Mutating an antibody against a Microvirgula DUF1883 protein

The target was the DUF1883 domain-containing protein from Microvirgula: MEFFHQRRSLNQGDAVVVRCSHKSKVKLIDDPNFRAFESGRRYQYLGDETARLETRLVVPNGGNWNIVIDLSFPNVPVTHSVQVFQAAASYIL

The starting antibody Fv, numbered sequentially along each chain, was: VH: EVQLVESGAEVVKPGASVKMSCKASGYTFTSYVMHWIKQTPGQGLEWIGAINAFTGYTSYTQKFKVKATLTSDKSSSTAYMQLSSLTSEDSAVYFCARNLGKSGMVFAYWGQGTSVTVSS VL: DIVMTQSPASLTVSLGQRATISCRASKSLLWNGENVLHWYQQRPGQPPKLLIYLASKLASGVPARFNGSGSGTDFTLNIHPVEEEDAATYYCQHDNDDPPTFGSGTKLEIK

Co-folded model of the target and the binder:
């Protein structure tokens, strides 16, 4: 189970956009489920098993999230970018 | 074909350590977590722990947290388990096992077992 | 830890008849709508062999005379018709919680 991993503090409604040089499976996983993922246990996540060049996931609640890019083949050089677009700001005016 | 080949039987004295191996073939070693399971003679099966062959992350039951140390070597596709401070209660057959899929603990592939006998 | 209780501890069945092995969990084994309960066969001197996973799915190469059923806390392995090669010990196992645990086993003998 080879993957790229970033852990980020995210807010509810943030959009995580991942772009890859090759179609890749992208998942957004909270900390407890990331530990289950690493240990081969059953885990819950946002995303699906569809490999895409671009994946957009909306954060359901604030906290620490693990962005996982699952690599389809070992030794394939996959480049990626991760952008976070903050939810629309609330203006108190 | 997936194969897991374990190291040979060990006869050791109380207080010693033993390190056994599980060589994997027929799949990409770093794509699956490796599990270790104890079978006591005449008793049931006990899960010891697991190692992620890609990250090196390890997890253990509380019972084995101090007793067992899991490592792996990506270049030789081999997982290792070391048992320390051996007592007669550690006399058992020890299996390595791999999941059916990439998540969940459905043990589809098993090594032949490493017998450890602790005798005075 | 989830306690897995198997019954009977042993049974003897005539060739061609039905063997029924029970497994009960101390907690429901439903995880995300699936029963995460698995069955293994172990012949003497061999490692366990996966027979059934997710309560009822046959593993690759396992003959259809093996049938798993049940839900929640109560599960059954049926073998019909029983053949000579089925003499073994059978184990149930869950992976609903950490750690996964096994039943104590059921020894099947053929007469």
């Amino acid at each position: 189970m080879e993957f790229f991993h970033q852990r980020r503090s995210l807010n509810q409604g943030d959009a995580v956009v991942v772009r890859c040089s090759h179609k890749s499976k992208v998942k957004l996983i909270d900390d407890p489920n990331f530990r289950a993922f690493e240990s081969g246990r059953r885990y819950q996540y946002l995303g699906d098993e569809t490999a895409r060049l671009e994946t957009r996931l909306v954060v359901p609640n604030g906290g620490n999230w693990n962005i996982v890019i699952d690599l389809s083949f070992p030794n394939v050089p996959v480049t990626h970018s991760v952008q976070v677009f903050q939810a629309a700001a609330s203006y108190i005016l | 074909e997936v194969q897991l080949v374990e190291s040979g039987a060990e006869v050791v004295k109380p207080g010693a350590s033993v390190k056994m191996s599980c060589k994997a073939s027929g799949y990409t070693f770093t794509s699956y977590v490796m599990h270790w399971i104890k079978q006591t003679p005449g008793q049931g099966l006990e899960w010891i722990g697991a190692i992620n062959a890609f990250t090196g992350y390890t997890s253990y039951t509380q019972k084995f947290k101090v007793k067992a140390t899991l490592t792996s070597d990506k270049s030789s596709s081999t997982a290792y388990m070391q048992l320390s401070s051996l007592t007669s209660e550690d006399s058992a057959v020890y299996f390595c096992a791999r999941n059916l899929g990439k998540s969940g603990m459905v043990f589809a592939y098993w090594g032949q077992g490493t017998s450890v006998t602790v005798s005075s | 830890d989830i306690v897995m209780t198997q019954s009977p501890a042993s049974l003897t069945v005539s060739l061609g008849q039905r063997a029924t092995i029970s497994c009960r969990a101390s907690k429901s084994l439903l995880w995300n709508g699936e029963n995460v309960l698995h069955w293994y066969q172990q012949r003497p001197g061999q490692p366990p062999k996966l027979l059934i996973y997710l309560a009822s799915k046959l593993a690759s190469g396992v003959p259809a005379r093996f049938n798993g059923s049940g839900s929640g806390t109560d599960f059954t392995l049926n073998i019909h018709p029983v053949e000579e090669e089925d003499a073994a010990t059978y184990y149930c196992q869950h992976d609903n919680d950490d750690p996964p645990t096994f039943g104590s086993g059921t020894k099947l003998e053929i007469k």

All structures and binding effects here were computed, and none was measured.

1. We began with heavy methionine 105 to tryptophan, in CDR-H3, where the methionine lay against target Arg41. Predicted binding was about the same, so the starting design remained the current lead. Tryptophan kept that contact and hydrogen-bonded to the backbone of target Ser39 and Gly40, but heavy Val33 lost its packing on Gly40, perhaps offsetting the gain.

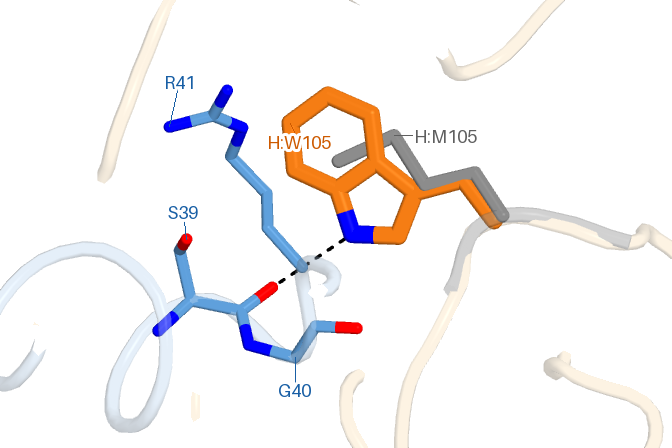
Heavy methionine 105 to tryptophan beside target Ser39, Gly40 and Arg41, with the old side chain gray, the new one orange and the target blue. Throughout, dashed lines are the polar contacts of just the one model drawn; some don't hold up in repeat predictions, and the text doesn't count them.

2. Next came heavy threonine 28 to valine, asparagine 52 to tyrosine and glycine 104 to methionine. Thr28 grazed target Pro74, while Asn52 and Gly104 hydrogen-bonded to the backbone of target Glu38 and Gly40, respectively. This variant was a much poorer predicted binder and could not be placed reliably. Bulk at two close backbone contacts may have been responsible.

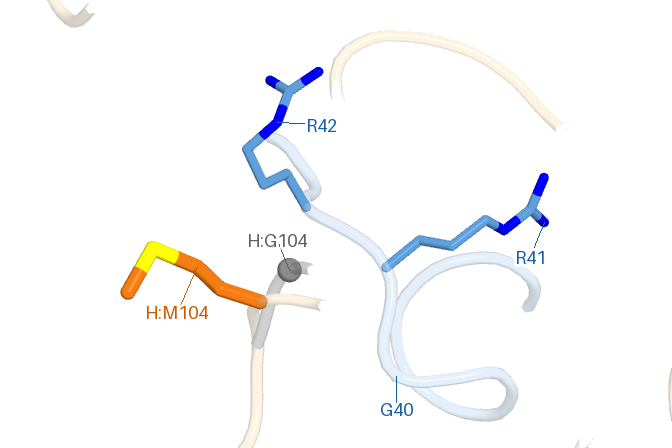
Heavy glycine 104 to methionine, with target Gly40, Arg41 and Arg42.

3. Heavy serine 59 to glycine altered a CDR-H2 residue that only brushed target Ser39. The variant was predicted to bind worse. Glycine made no lasting contact, but so small a loss hardly explained the result; a more flexible backbone was one possibility.

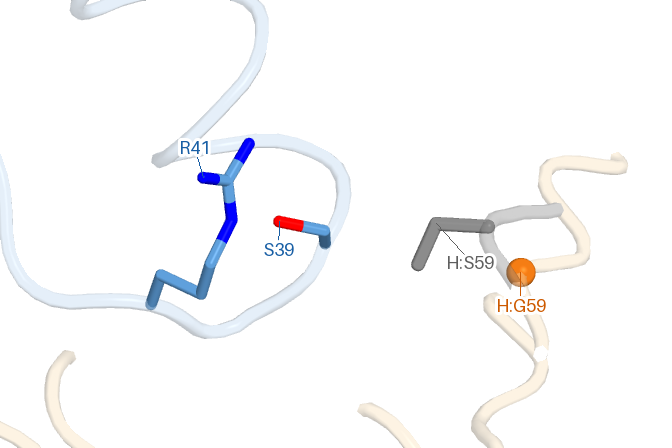
Heavy serine 59 to glycine, near target Ser39 and Arg41.

4. Heavy asparagine 99 to glutamine lengthened a CDR-H3 side chain that just reached target Gly40. Predicted binding was stronger, and this became the current lead. Glutamine rested against Gly40 and hydrogen-bonded to its backbone. The extra methylene probably brought the amide within range of a main chain that glycine leaves exposed.

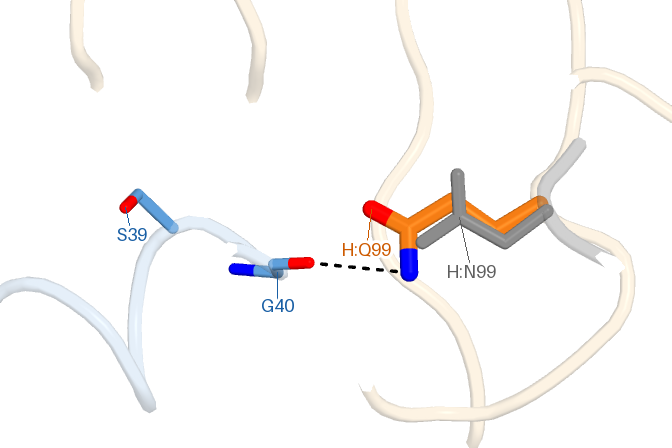
Heavy asparagine 99 to glutamine, beside target Ser39 and Gly40.

5. With Gln99 in place, we came to heavy tyrosine 57 to threonine, in CDR-H2, where the ring leaned on target Glu38. Predicted binding was essentially unchanged, and the current lead stood. Threonine still touched Glu38 and added a hydrogen bond to it, which may have made up for the smaller surface.

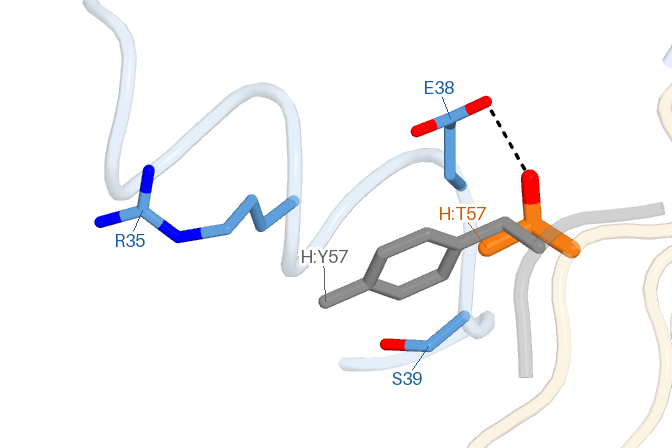
Heavy tyrosine 57 to threonine, with target Arg35, Glu38 and Ser39.

6. This variant combined heavy phenylalanine 54 to leucine, tyrosine 57 to lysine and methionine 105 to threonine. Phe54 covered target Met1, Glu2 and Phe3, Tyr57 met Glu38, and Met105 met Arg41. The set was computed to be unfavorable. Lysine formed a salt bridge with Glu38, but leucine lost Met1 and threonine scarcely reached Arg41. Heavy Thr30 also lost its hydrogen bond to Glu2, and heavy Thr55 its packing on Phe3. Together these losses seemed to outweigh the new charge pair.

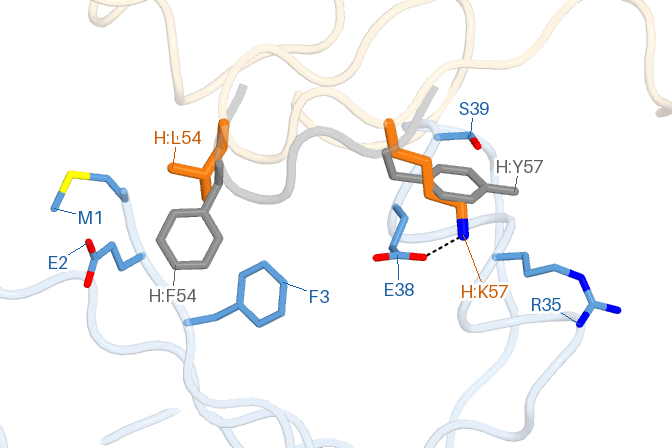
Heavy phenylalanine 54 to leucine and tyrosine 57 to lysine, with target Met1, Glu2, Phe3 and Glu38.

7. We then had heavy asparagine 52 to proline, threonine 55 to isoleucine and serine 103 to lysine. The original residues contacted the target's Glu38 backbone, Phe3 and Tyr43, in that order. Predicted binding was far weaker, with no dependable arrangement of the complex. Proline cannot donate a hydrogen bond, and lysine added positive charge near target Arg41 and Arg42; either could have contributed.

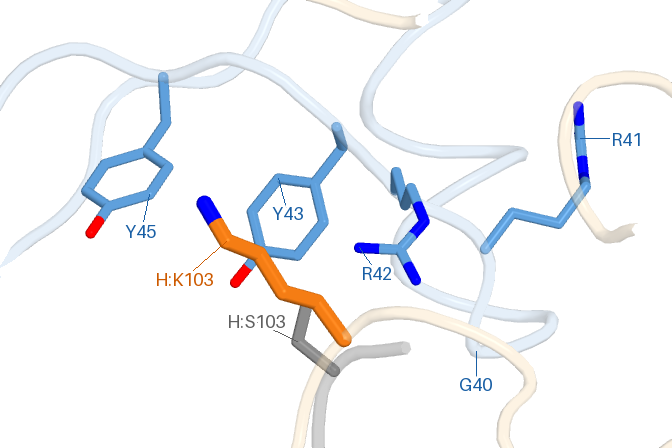
Heavy serine 103 to lysine, near target Arg41, Arg42 and Tyr43.

8. Heavy glycine 104 to histidine tested, by itself, the residue whose backbone bonded to that of target Gly40. It was predicted to diminish binding greatly. That bond disappeared, light Trp31 came off target Tyr43, and light Val36 and Asp95 stopped packing on Arg42. Heavy Ser103 and light Asn96 found new hydrogen bonds to Arg42, evidently without compensating. The loop probably needed glycine's small size or backbone freedom to sit so close.

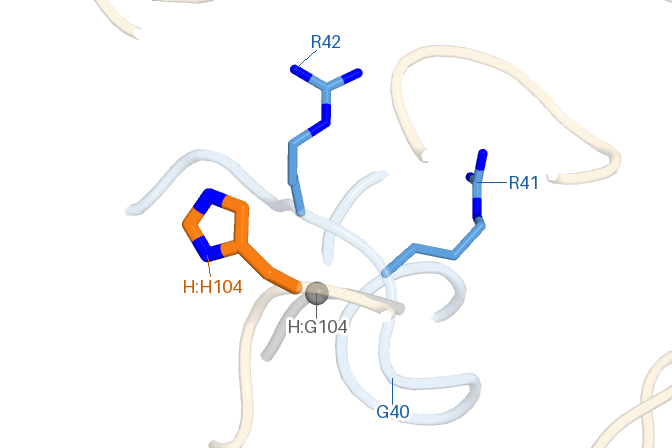
Heavy glycine 104 to histidine, beside target Gly40, Arg41 and Arg42.

9. Heavy serine 103 to glutamine and glycine 104 to threonine came with light aspartate 95 to serine. Ser103 touched target Tyr43, Gly104 bonded to Gly40, and Asp95 formed a salt bridge with Arg42. The variant was predicted to bind much worse. Glutamine gained hydrogen bonds to target Glu49 and the Arg42 backbone, but the Gly40 bond and the salt bridge were gone. As with histidine, a side chain at heavy 104 may have been hard to accommodate.

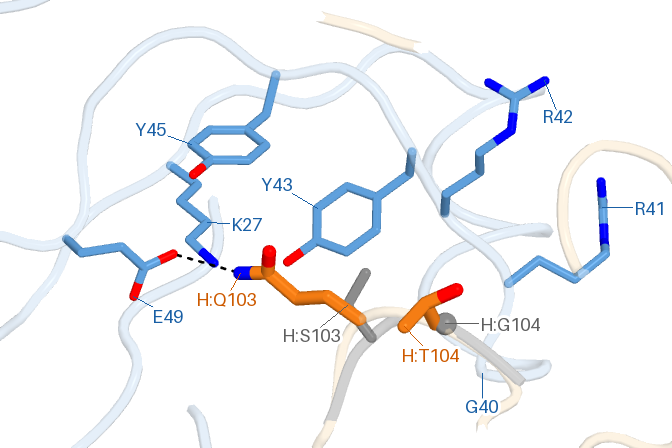
Heavy serine 103 to glutamine and glycine 104 to threonine, with target Gly40, Arg42, Tyr43 and Glu49.

10. Now we turned to heavy threonine 30 to valine, serine 31 to asparagine and threonine 55 to aspartate. In the current lead, Thr30 hydrogen-bonded to target Glu2, Ser31 had no persistent partner, and Thr55 lay on Phe3. This was a poorer predicted binder. Valine lacked the hydroxyl for Glu2, asparagine made only glancing contacts, and aspartate put a negative charge near target Glu38. The lost bond and the repulsion were both plausible causes.

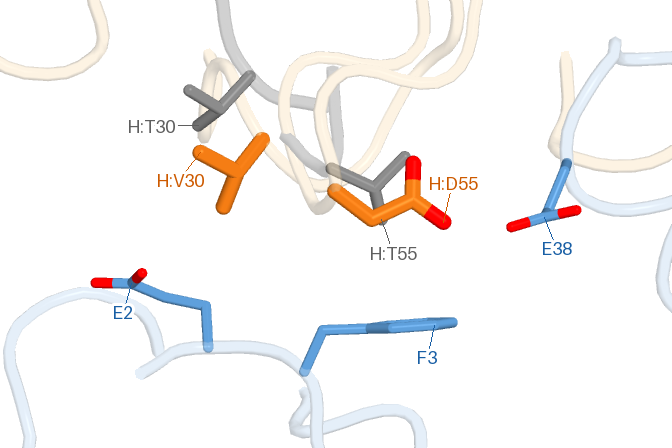
Heavy threonine 55 to aspartate and threonine 30 to valine, with target Glu2, Phe3 and Glu38.

11. Heavy glycine 56 to aspartate and lysine 102 to glutamine were joined by light leucine 30 to isoleucine. Only Lys102 touched the target, brushing Gly40. The combination was predicted to diminish binding. The new residues made little or no contact; elsewhere, light Asp98 gained a salt bridge with target Arg41 and heavy Thr30 lost its bond to Glu2. The cause was unclear and possibly indirect.

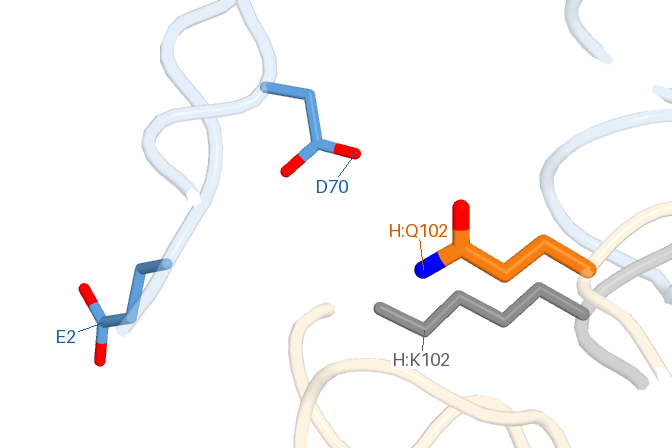
Heavy lysine 102 to glutamine, with target Glu2 and Asp70.

12. Light asparagine 96 to leucine changed a CDR-L3 residue with no regular target contact. The mutation was computed to be neutral and was not kept. Leucine also stayed clear of the target, which probably explained the tolerance, although light Asn32 picked up a hydrogen bond to target Gln44.

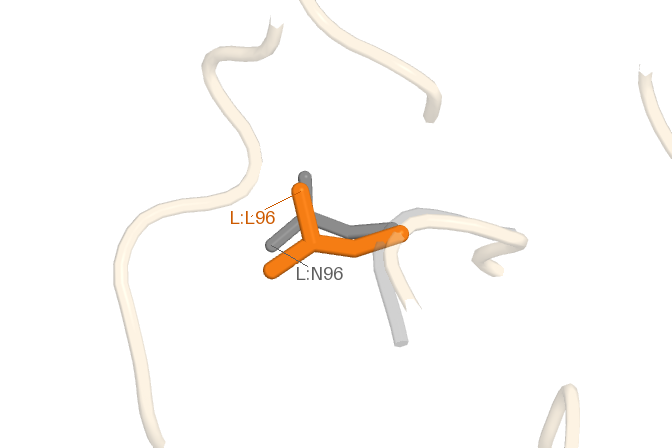
Light asparagine 96 to leucine, with no target residue near enough to draw.

13. Heavy tyrosine 57 to histidine and serine 59 to lysine accompanied light aspartate 95 to leucine. Tyr57 rested on target Glu38, Ser59 skimmed Ser39, and Asp95 paired with Arg42. Predicted binding was much weaker, and no trustworthy pose emerged. Removing an acid and adding a base plausibly suited this arginine-bearing surface poorly, though the effects could not be separated.

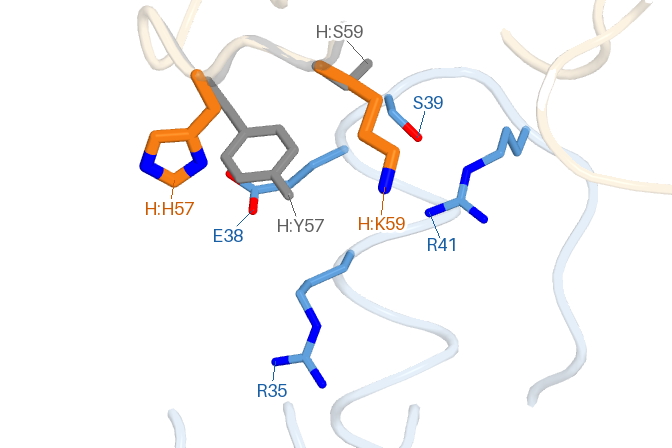
Heavy tyrosine 57 to histidine and serine 59 to lysine, laid onto the current lead's pose near target Arg35, Glu38, Ser39 and Arg41.

14. Here the mutations were heavy histidine 35 to glutamine, heavy serine 103 to glutamine and light aspartate 95 to tryptophan. His35 grazed target Ser39, Ser103 touched Tyr43, and Asp95 held Arg42. They were computed to be highly unfavorable. Gln35 still only grazed Ser39, Gln103 bonded to the backbone of target Phe37 and Arg41, and Trp95 lay on Arg41. Light Glu34 took over the Arg42 salt bridge, while light Trp31 lost Tyr43. Substitute contacts apparently could not replace the original arrangement.

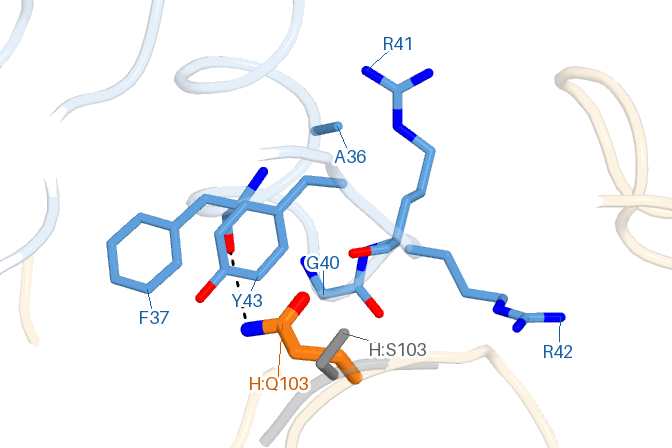
Heavy serine 103 to glutamine, with target Phe37, Gly40, Arg41 and Tyr43.

15. Another variant carried heavy threonine 30 to tyrosine, serine 31 to aspartate and threonine 55 to proline. Thr30 bonded to target Glu2, Ser31 had no stable contact, and Thr55 met Phe3. It was a far poorer predicted binder. Tyrosine lay across target Met1 and Glu2 without the hydrogen bond, aspartate sat near the like-charged Glu2, and proline kept the Phe3 contact. The missing bond, repulsion or a stiffened loop could each have mattered.

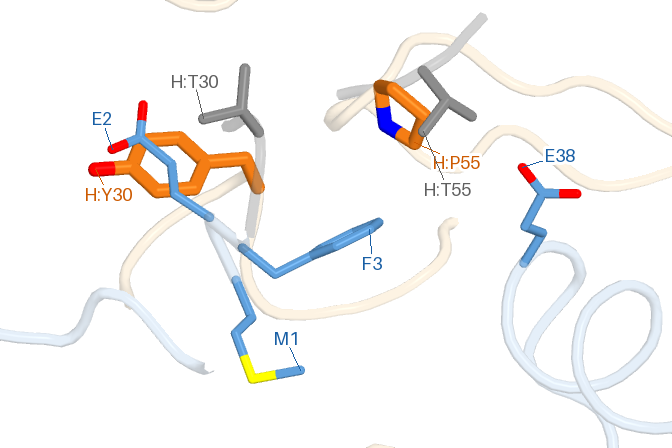
Heavy threonine 30 to tyrosine and threonine 55 to proline, with target Met1, Glu2, Phe3 and Glu38.

16. Heavy threonine 55 to serine and methionine 105 to tryptophan came with light aspartate 98 to serine. Thr55 lay on target Phe3, and the other two on Arg41. This set was predicted to boost binding and became the current lead. Ser55 traded Phe3 for a hydrogen bond to target Glu38, while Trp105 bonded to the Ser39 backbone and covered Ser39 and Arg41. Ser98 barely reached Arg41, and light Asp95 lost its packing on Arg42 but kept the salt bridge. The new bonds may have helped, but tryptophan alone had been neutral in the starting design, so no single mutation could be credited.

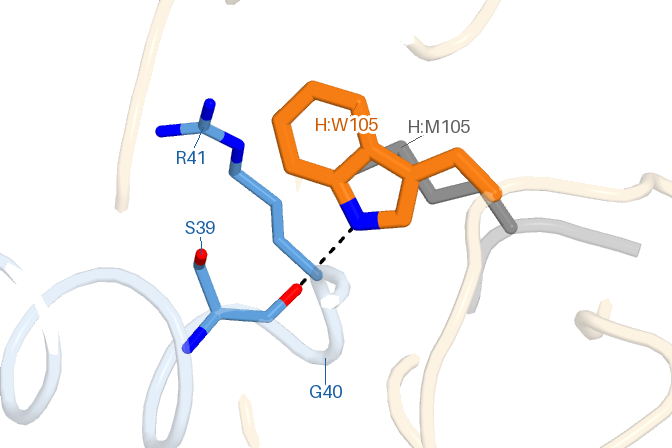
Heavy methionine 105 to tryptophan, against target Ser39, Gly40 and Arg41.

That variant, carrying heavy Ser55, Gln99 and Trp105 and light Ser98, was the best overall. It was predicted to bind far better than the starting design, with moderate confidence in the modelled interface.

Its sequence was: VH: EVQLVESGAEVVKPGASVKMSCKASGYTFTSYVMHWIKQTPGQGLEWIGAINAFSGYTSYTQKFKVKATLTSDKSSSTAYMQLSSLTSEDSAVYFCARQLGKSGWVFAYWGQGTSVTVSS VL: DIVMTQSPASLTVSLGQRATISCRASKSLLWNGENVLHWYQQRPGQPPKLLIYLASKLASGVPARFNGSGSGTDFTLNIHPVEEEDAATYYCQHDNDSPPTFGSGTKLEIK

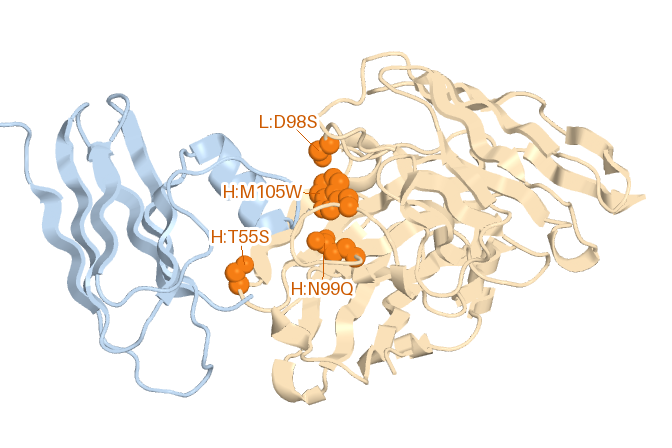
The final complex, with the target pale blue, the antibody pale orange and the side chains that differ from the start as orange spheres.

So what did this target want? The predictions favored hydrogen bonds to its backbone from Glu38 to Gly40. These came from heavy Asn52, glycine at heavy 104, tryptophan at heavy 105 and glutamine at heavy 99, the only gain shown by a lone mutation. They also favored small hydroxyl residues at heavy 30 and 55, facing target Glu2 and Glu38. The best design kept aromatic cover from heavy Phe54 over target Met1 to Phe3 and from light Trp31 over Arg42 to Gln44, along with the acid at light 95 paired with Arg42. Heavy 57 tolerated threonine, and light 96 leucine.

The clearest things to avoid were a side chain at heavy 104 and, less severely, glycine at heavy 59. On evidence from combined mutations only, the predictions also disfavored replacing heavy Thr30, heavy Asn52 or light Asp95, and placing acids beside target Glu2 or Glu38.